Biochemist: The target is the ribonuclease P protein component from Candidatus Cloacimonadota: MIRWITSHREYVEFSKCRRSVKSKHFKALLLPDAQAPAVGITISKKVANAVGRNLLKRRMKAWLRASAAFLPNQLKMNIIARTGAADLNWQQLSDELEGLVKCIKQQEL

The starting nanobody, numbered sequentially along its chain, is: QVQLVETGGGLVQAGGSLRLSCAASGRAISELVVAWFRQAPGTEREFVALILGKYLTHYADSVKGRFVISRDNDKNMAYLQMNSLKSEDTAIYYCGAVDLFRGNYADPLEGAEYWGQGTQVTVSS

The two are predicted to dock like this:
């Protein structure tokens, strides 16, 4: 089960993060967390308008819920959308998130 | 509507191997999370293996290192290669799927939205 990061305070913790994993359209910032796997999603106004950001966030949440078994138990992450992310179709988004998670698993703290 | 059909079950001696197949129809398997479950008599259905996409795989501890889940998107098939079989692996094996394309949110470790009818695997000593 994923814990969703929702508080501003917890998102601010990532501002000093030095550990990350990147794909073409996403960057995942990684911090230690002794609790259940935890995920935040950040999509700035520079990436898409409000409709586009909401759609992208909904698609990412669906994929990430299904991927809970692959997320490290002792990490929390903030997945930041980069320019072009909102233009990906479902297959492109799914492939890119799969690659991101695979890299995260290979870099276990 | 997704339909799943398992094949490849049968009787095998302990230490042997068997490969189960799951044929999907109604949707492209690339849009699904595919999992295998099993149920022995008198027990609850238990998780065996899960594949998300091409390469993200997860296994129950009891089968880790012995079973390999895979998929072939071109054939719309998923597979469970079962090696070093033990008598405790005897069960009906079910292929299950969760539809990611439509945004469904079932936890594939707990169950599936779509199920096959199951295929019997019996491991003799």
């Amino acid at each position: 089960m994923i814990r969703w990061i929702t508080s501003h305070r917890e998102y601010v913790e990532f501002s000093k993060c030095r550990r990350s994993v990147k794909s073409k359209h996403f960057k995942a910032l990684l911090l230690p967390d002794a609790q259940a796997p935890a995920v935040g999603i950040t999509i700035s106004k520079k990436v898409a308008n409000a409709v586009g950001r909401n759609l992208l966030k909904r698609r990412m949440k669906a994929w990430l819920r299904a991927s809970a078994a692959f997320l490290p138990n002792q990490l929390k992450m903030n997945i930041i959308a980069r320019t072009g992310a909102a233009d990906l179709n479902w297959q492109q988004l799914s492939d890119e998130l799969e690659g991101l998670v695979k890299c995260i698993k290979q870099q276990e703290l | 509507q997704v339909q799943l059909v398992e094949t490849g079950g049968g009787l095998v001696q302990a230490g042997g191997s068997l490969r189960l197949s799951c044929a999907a129809s109604g949707r492209a398997i690339s849009e699904l999370v595919v999992a295998w479950f099993r149920q022995a008599p008198g027990t609850e259905r238990e998780f065996v293996a899960l594949i998300l996409g091409k390469y993200l795989t997860h296994y129950a501890d009891s089968v880790k290192g012995r079973f390999v889940i895979s998929r072939d998107n071109d054939k719309n098939m998923a597979y469970l290669q079962m090696n070093s079989l033990k008598s405790e692996d005897t069960a009906i094996y079910y292929c299950g799927a969760v539809d990611l394309f439509r945004g469904n949110y079932a936890d594939p470790l707990e169950g599936a939205e779509y199920w096959g009818q199951g295929t019997q695997v019996t491991v003799s000593s």

Structural biologist: All the structures and binding effects here are computed rather than measured.

Biochemist: If I introduce Y55W and L56T into the binder's CDR2, does binding go down?

Structural biologist: Yes, it is predicted to drop. Y55 hydrogen-bonds through the backbone to target E98 and rests against K102, while L56 contacts target W63, F70 and E98. The mutant has no reliable pose, so neither swap can be singled out.

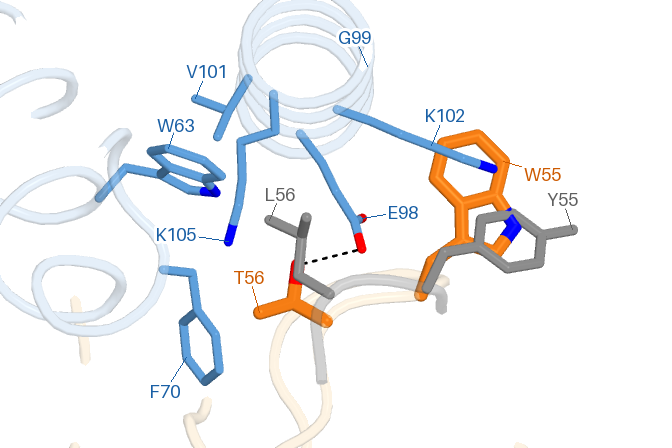
Y55W and L56T near target W63, F70, E98 and K102, with old side chains gray, new ones orange and target residues blue. Each close-up shows one of several predicted models, with close polar atoms joined by dashes; the description keeps to bonds found in a majority of the models.

Biochemist: I'm considering ordering T57K with A106V. Does it bind better or worse than the running best?

Structural biologist: Better, by prediction, so both swaps carry forward. CDR2 position 57 only grazes target F70 before and after, and CDR3 position 106 makes no lasting contact. The contacts don't explain the gain.

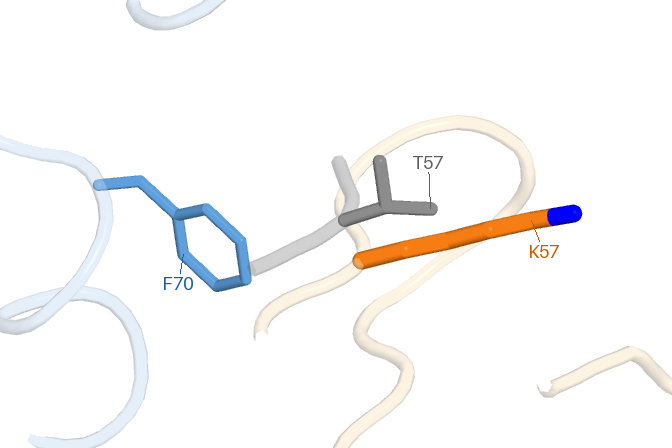
T57K beside target F70.

Biochemist: Does binding get worse or better with L52I and L109I?

Structural biologist: Worse, the model says. In CDR2, I52 keeps leucine's contacts with target W63, A66, S67 and F70, but in CDR3, I109 nearly loses target A69. Isoleucine's earlier branching may fit less well at either site, and new contacts with target R58, W90 and Q91 don't compensate.

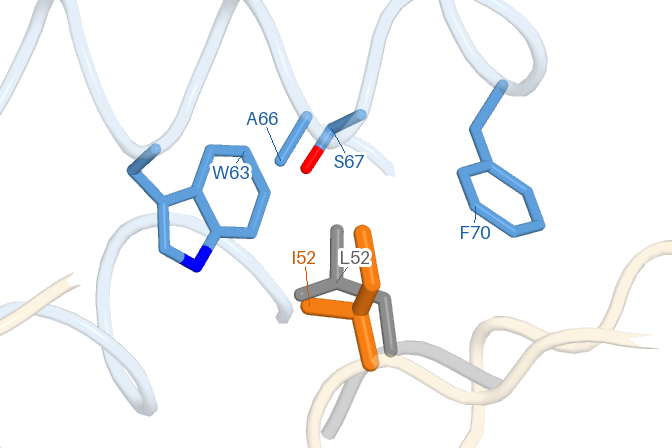
L52I among target W63, A66, S67 and F70.

Biochemist: How does F101A, in CDR3, alter recognition of the target?

Structural biologist: Predicted recognition worsens. Alanine still touches target W90, but a methyl group presumably covers less of that indole than a phenyl ring does in this background.

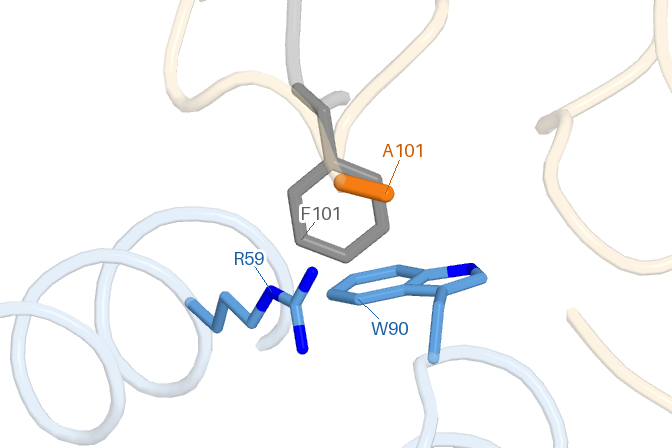
F101A with target R59 and W90.

Biochemist: If I introduce H58K and L100I, does binding go down?

Structural biologist: No, predicted binding goes up, making this the running best. CDR2's K58 lies against target A69 and F70, as histidine does. CDR3's I100 extends from target W90 to A62 and A66. Binder F101 also reaches A62, and binder N73 hydrogen-bonds to target Q91. Broader nonpolar packing may help, though the swaps can't be credited separately.

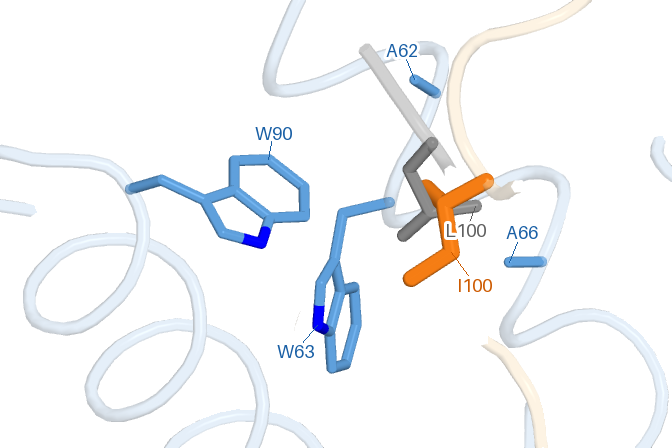
L100I among target A62, W63, A66 and W90.

Biochemist: Suppose I order F101A on this new background. Better or worse?

Structural biologist: Neither; the prediction is about the same, and the running best stands. A101 retains target W90, while positions 100 and 101 lose target A62 and binder N73 loses its hydrogen bond. The ring's value apparently depends on the surrounding sequence.

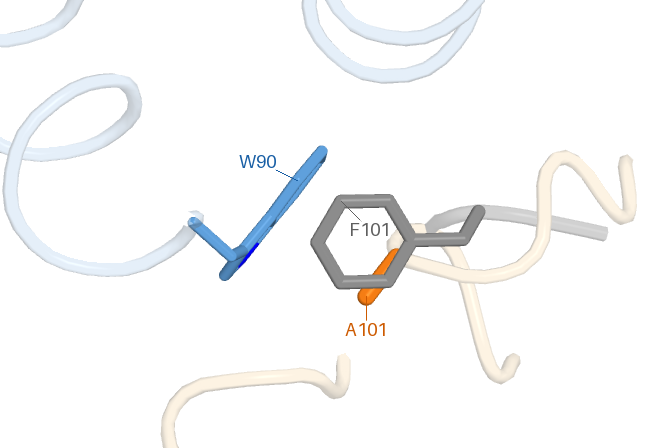
F101A beside target W90, with the old binder laid onto the new pose.

Biochemist: Does binding get worse or better with F101I?

Structural biologist: Most likely neither, on the prediction, so F101 stays. Isoleucine keeps target W90 but gives up A62, and binder N73 again loses target Q91. Those lost contacts seem dispensable.

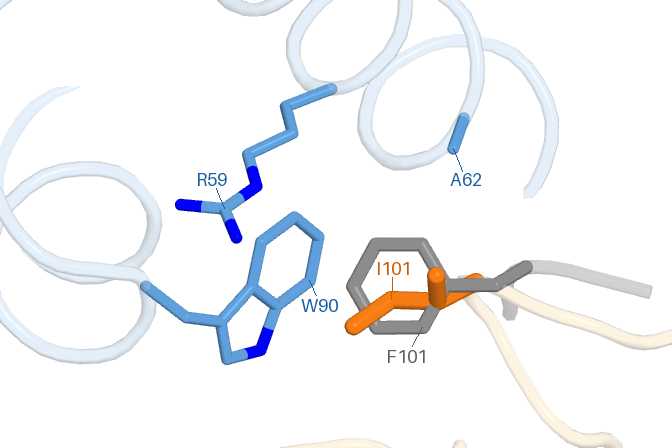
F101I with target R59, A62 and W90.

Biochemist: How do G53R and Y55K, in CDR2, alter recognition?

Structural biologist: Predicted recognition worsens sharply. Glycine only brushes target E98, whereas R53 contacts S94 and E98 and forms a salt bridge with D95, as binder K54 now does too. K55 keeps tyrosine's contacts. However, binder L56 leaves target W63 and picks up K102, and N73's hydrogen bond disappears. Arginine may distort the loop, or lysine may sit poorly beside positive K102.

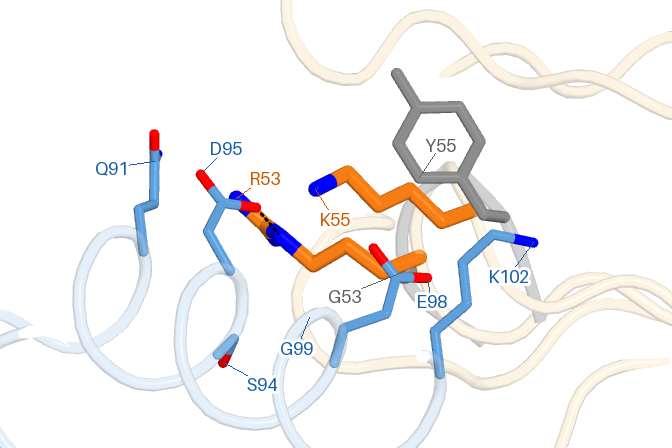
G53R and Y55K near target S94, D95, E98 and K102.

Biochemist: If I introduce L52Y and I100A, does binding go down?

Structural biologist: Yes, steeply in the prediction, with no dependable pose. L52 sits against target W63, S67 and F70, and I100 against A62, A66 and W90. Tyrosine could crowd the first site, or alanine underfill the second.

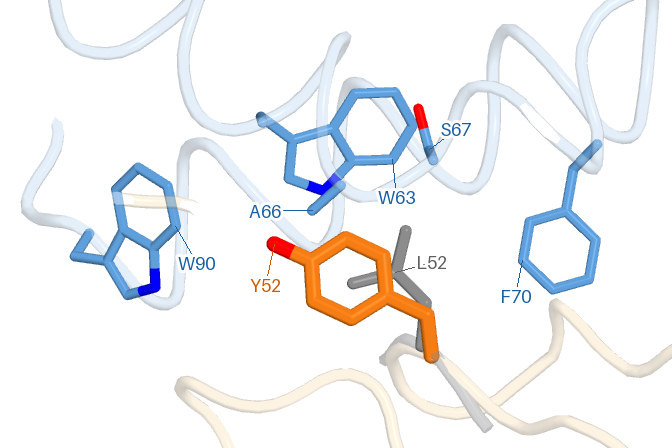
L52Y with target W63, A66, S67, F70 and W90.

Biochemist: I'm deciding whether to order L50F. Better or worse than the running best?

Structural biologist: Better; predicted binding improves, and it carries forward. Both residues at this CDR2 position lie against target F70. With no other swap involved, the gain belongs to phenylalanine, plausibly through broader ring-to-ring contact.

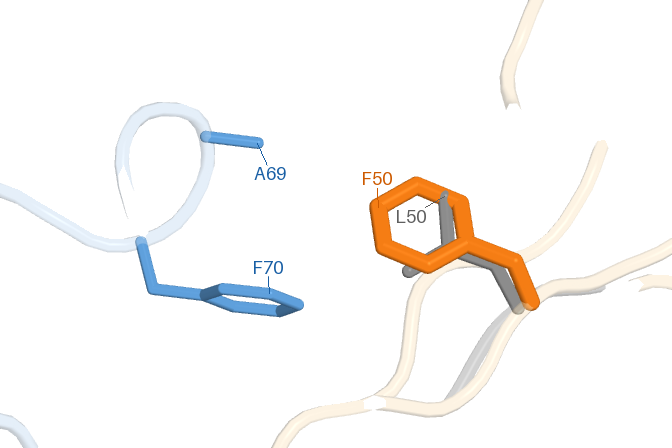
L50F beside target A69 and F70.

Biochemist: Does binding get worse or better with G103W, in CDR3?

Structural biologist: Much worse, by prediction. Glycine skims target R65, while tryptophan settles on A66. Binder I100 trades target A62 for W63, and binder F101 reaches target R59. The bulk probably pushes the loop into a poorer arrangement.

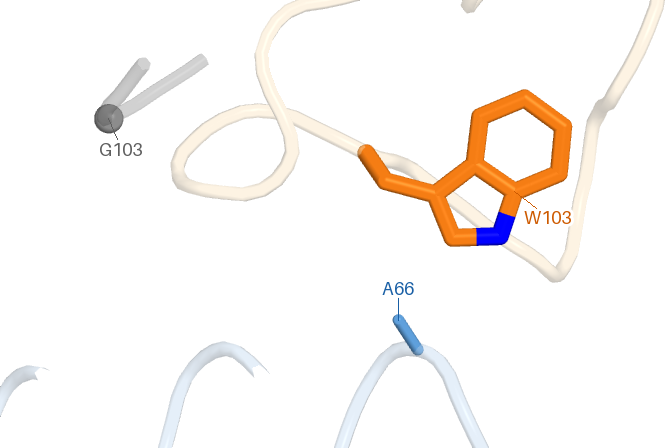
G103W beside target A66, with the old binder laid onto the new pose.

Biochemist: How does R102V, next door, alter recognition?

Structural biologist: Predicted recognition is essentially unchanged, so the binder keeps R102. Both residues make a backbone hydrogen bond to target R65, which suggests the side chain matters little.

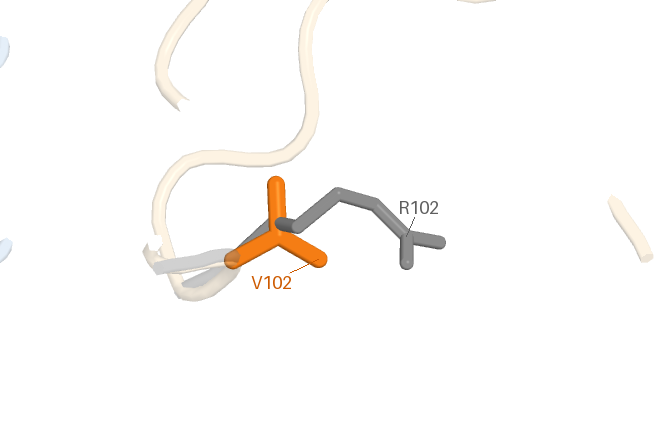
R102V, with no target residue close enough to draw.

Biochemist: If I introduce Y55F and L56M, does binding go down?

Structural biologist: Yes, the model has it dropping. F55 keeps target E98 but loses K102. M56 retains target F70 and E98, exchanging V101 for W63 and S67. Either the missing hydroxyl or methionine's flexibility could be the cost.

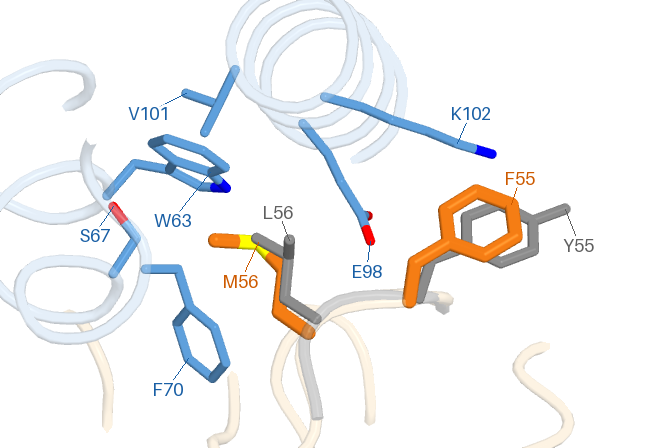
Y55F and L56M near target W63, F70, E98, V101 and K102.

Biochemist: Would ordering K58V with I100M get me a better or worse binder?

Structural biologist: A far worse one in the model, which finds no convincing pose. K58 covers target A69 and F70, while I100 contacts target A62, A66 and W90 and makes a backbone hydrogen bond to R65. Valine may be too short, or methionine the wrong shape.

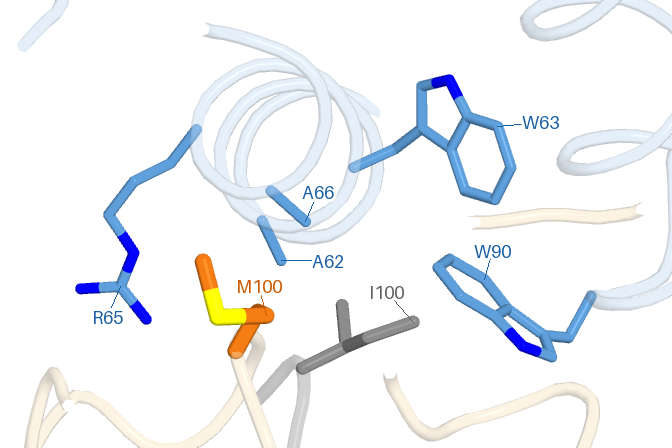
I100M laid onto the earlier design's pose, near target A62, R65, A66 and W90.

Biochemist: Does binding get worse or better with S30W and K54R?

Structural biologist: Most likely neither, computationally, so neither is kept. In CDR1, W30 preserves the backbone hydrogen bond to target W90 and adds packing there. In CDR2, R54 preserves the one to target E98 and adds a salt bridge with D95. Binder Y55 loses target K102, possibly offsetting those additions.

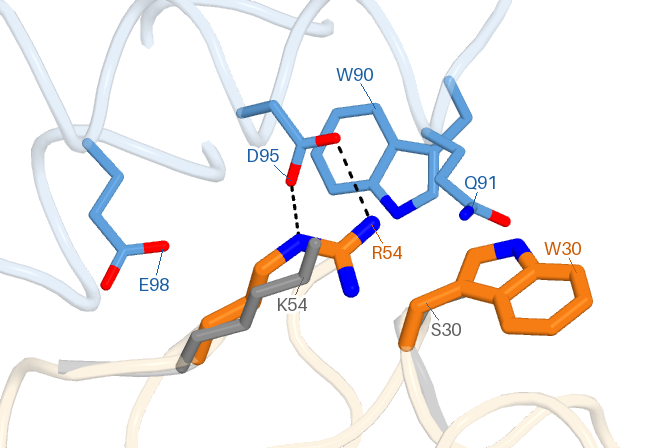
S30W and K54R with target W90, Q91, D95 and E98.

Biochemist: How do F50W and L56S alter recognition?

Structural biologist: Predicted recognition barely changes, and the running best stands. W50 adds target A69 to F70. S56 keeps F70, loses target V101, and replaces packing against E98 with hydrogen bonds. Both may be tolerated, or one may mask the other.

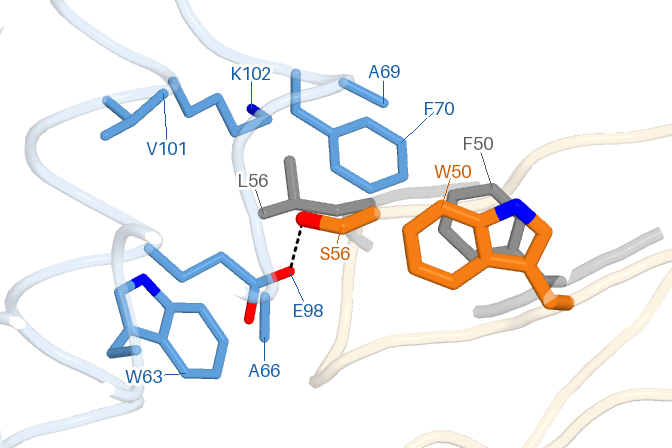
F50W and L56S near target A69, F70, E98 and V101.

Biochemist: If I introduce just L56I, does binding go down?

Structural biologist: Yes, predicted binding falls heavily. Leucine fits against target F70, E98 and V101, but isoleucine yields no trustworthy pose. Branching next to the backbone may be the trouble, which would also fit the earlier threonine mutant.

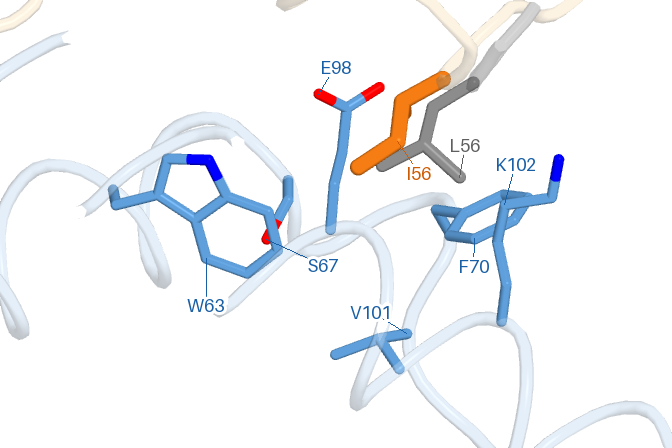
L56I among target W63, F70, E98 and V101.

Biochemist: I'm weighing an order for Y55D with F101A. Better or worse?

Structural biologist: Better in the prediction, and both are kept. D55 retains tyrosine's backbone hydrogen bond to target E98 and gains a salt bridge with K102, despite E98's nearby negative charge. A101 keeps target W90, which binder E31 now touches too, while positions 100 and 101 lose target A62. F101A alone is neutral or harmful earlier, so aspartate is the likelier contributor, though it is never tried alone.

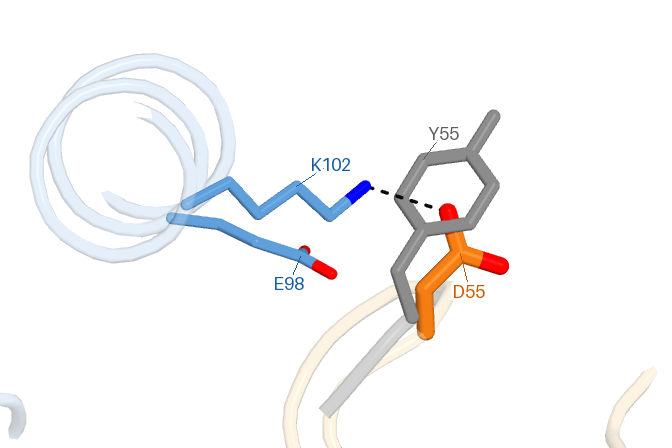
Y55D beside target E98 and K102.

Biochemist: Which design is best overall?

Structural biologist: That last mutant, carrying L50F, Y55D, T57K, H58K, L100I, F101A and A106V. Its modelled interface is confident, and it is predicted to bind far better than the start.

Its sequence is: QVQLVETGGGLVQAGGSLRLSCAASGRAISELVVAWFRQAPGTEREFVAFILGKDLKKYADSVKGRFVISRDNDKNMAYLQMNSLKSEDTAIYYCGAVDIARGNYVDPLEGAEYWGQGTQVTVSS

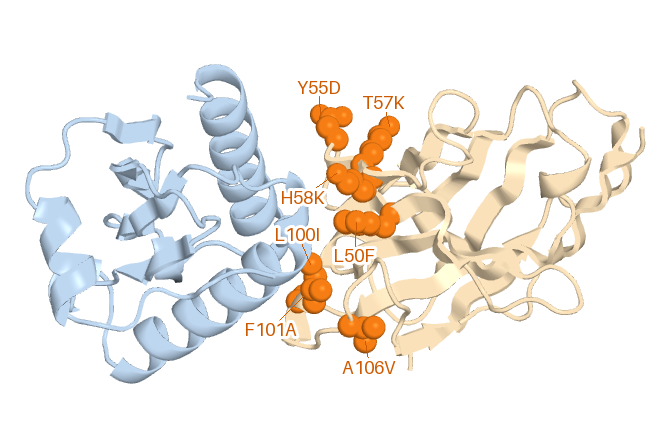
The final complex, with the target pale blue, the binder pale orange and side chains changed from the start as orange spheres.

Biochemist: So what does this target want from a binder?

Structural biologist: The predictions favor nonpolar packing across its helical face. On the binder, that means an aromatic at 50 and lysine's long chain at 58 against target A69 and F70, leucines at 52 and 56 around target W63, and isoleucine at 100 against target A66 and W90. Binder 101 can be small in the later backgrounds, and 102 tolerates valine.

At the polar edge, they favor keeping CDR2's backbone hydrogen bonds to target E98, probably with an acidic residue at binder 55 facing target K102. Extra salt bridges to target D95 bring no net predicted gain in these mutants.

They argue against isoleucine at binder 56 and tryptophan in place of G103. Less certainly, since those swaps come paired, they disfavor enlarging binder 52 or 53, putting lysine at 55, and replacing I100 with alanine or methionine.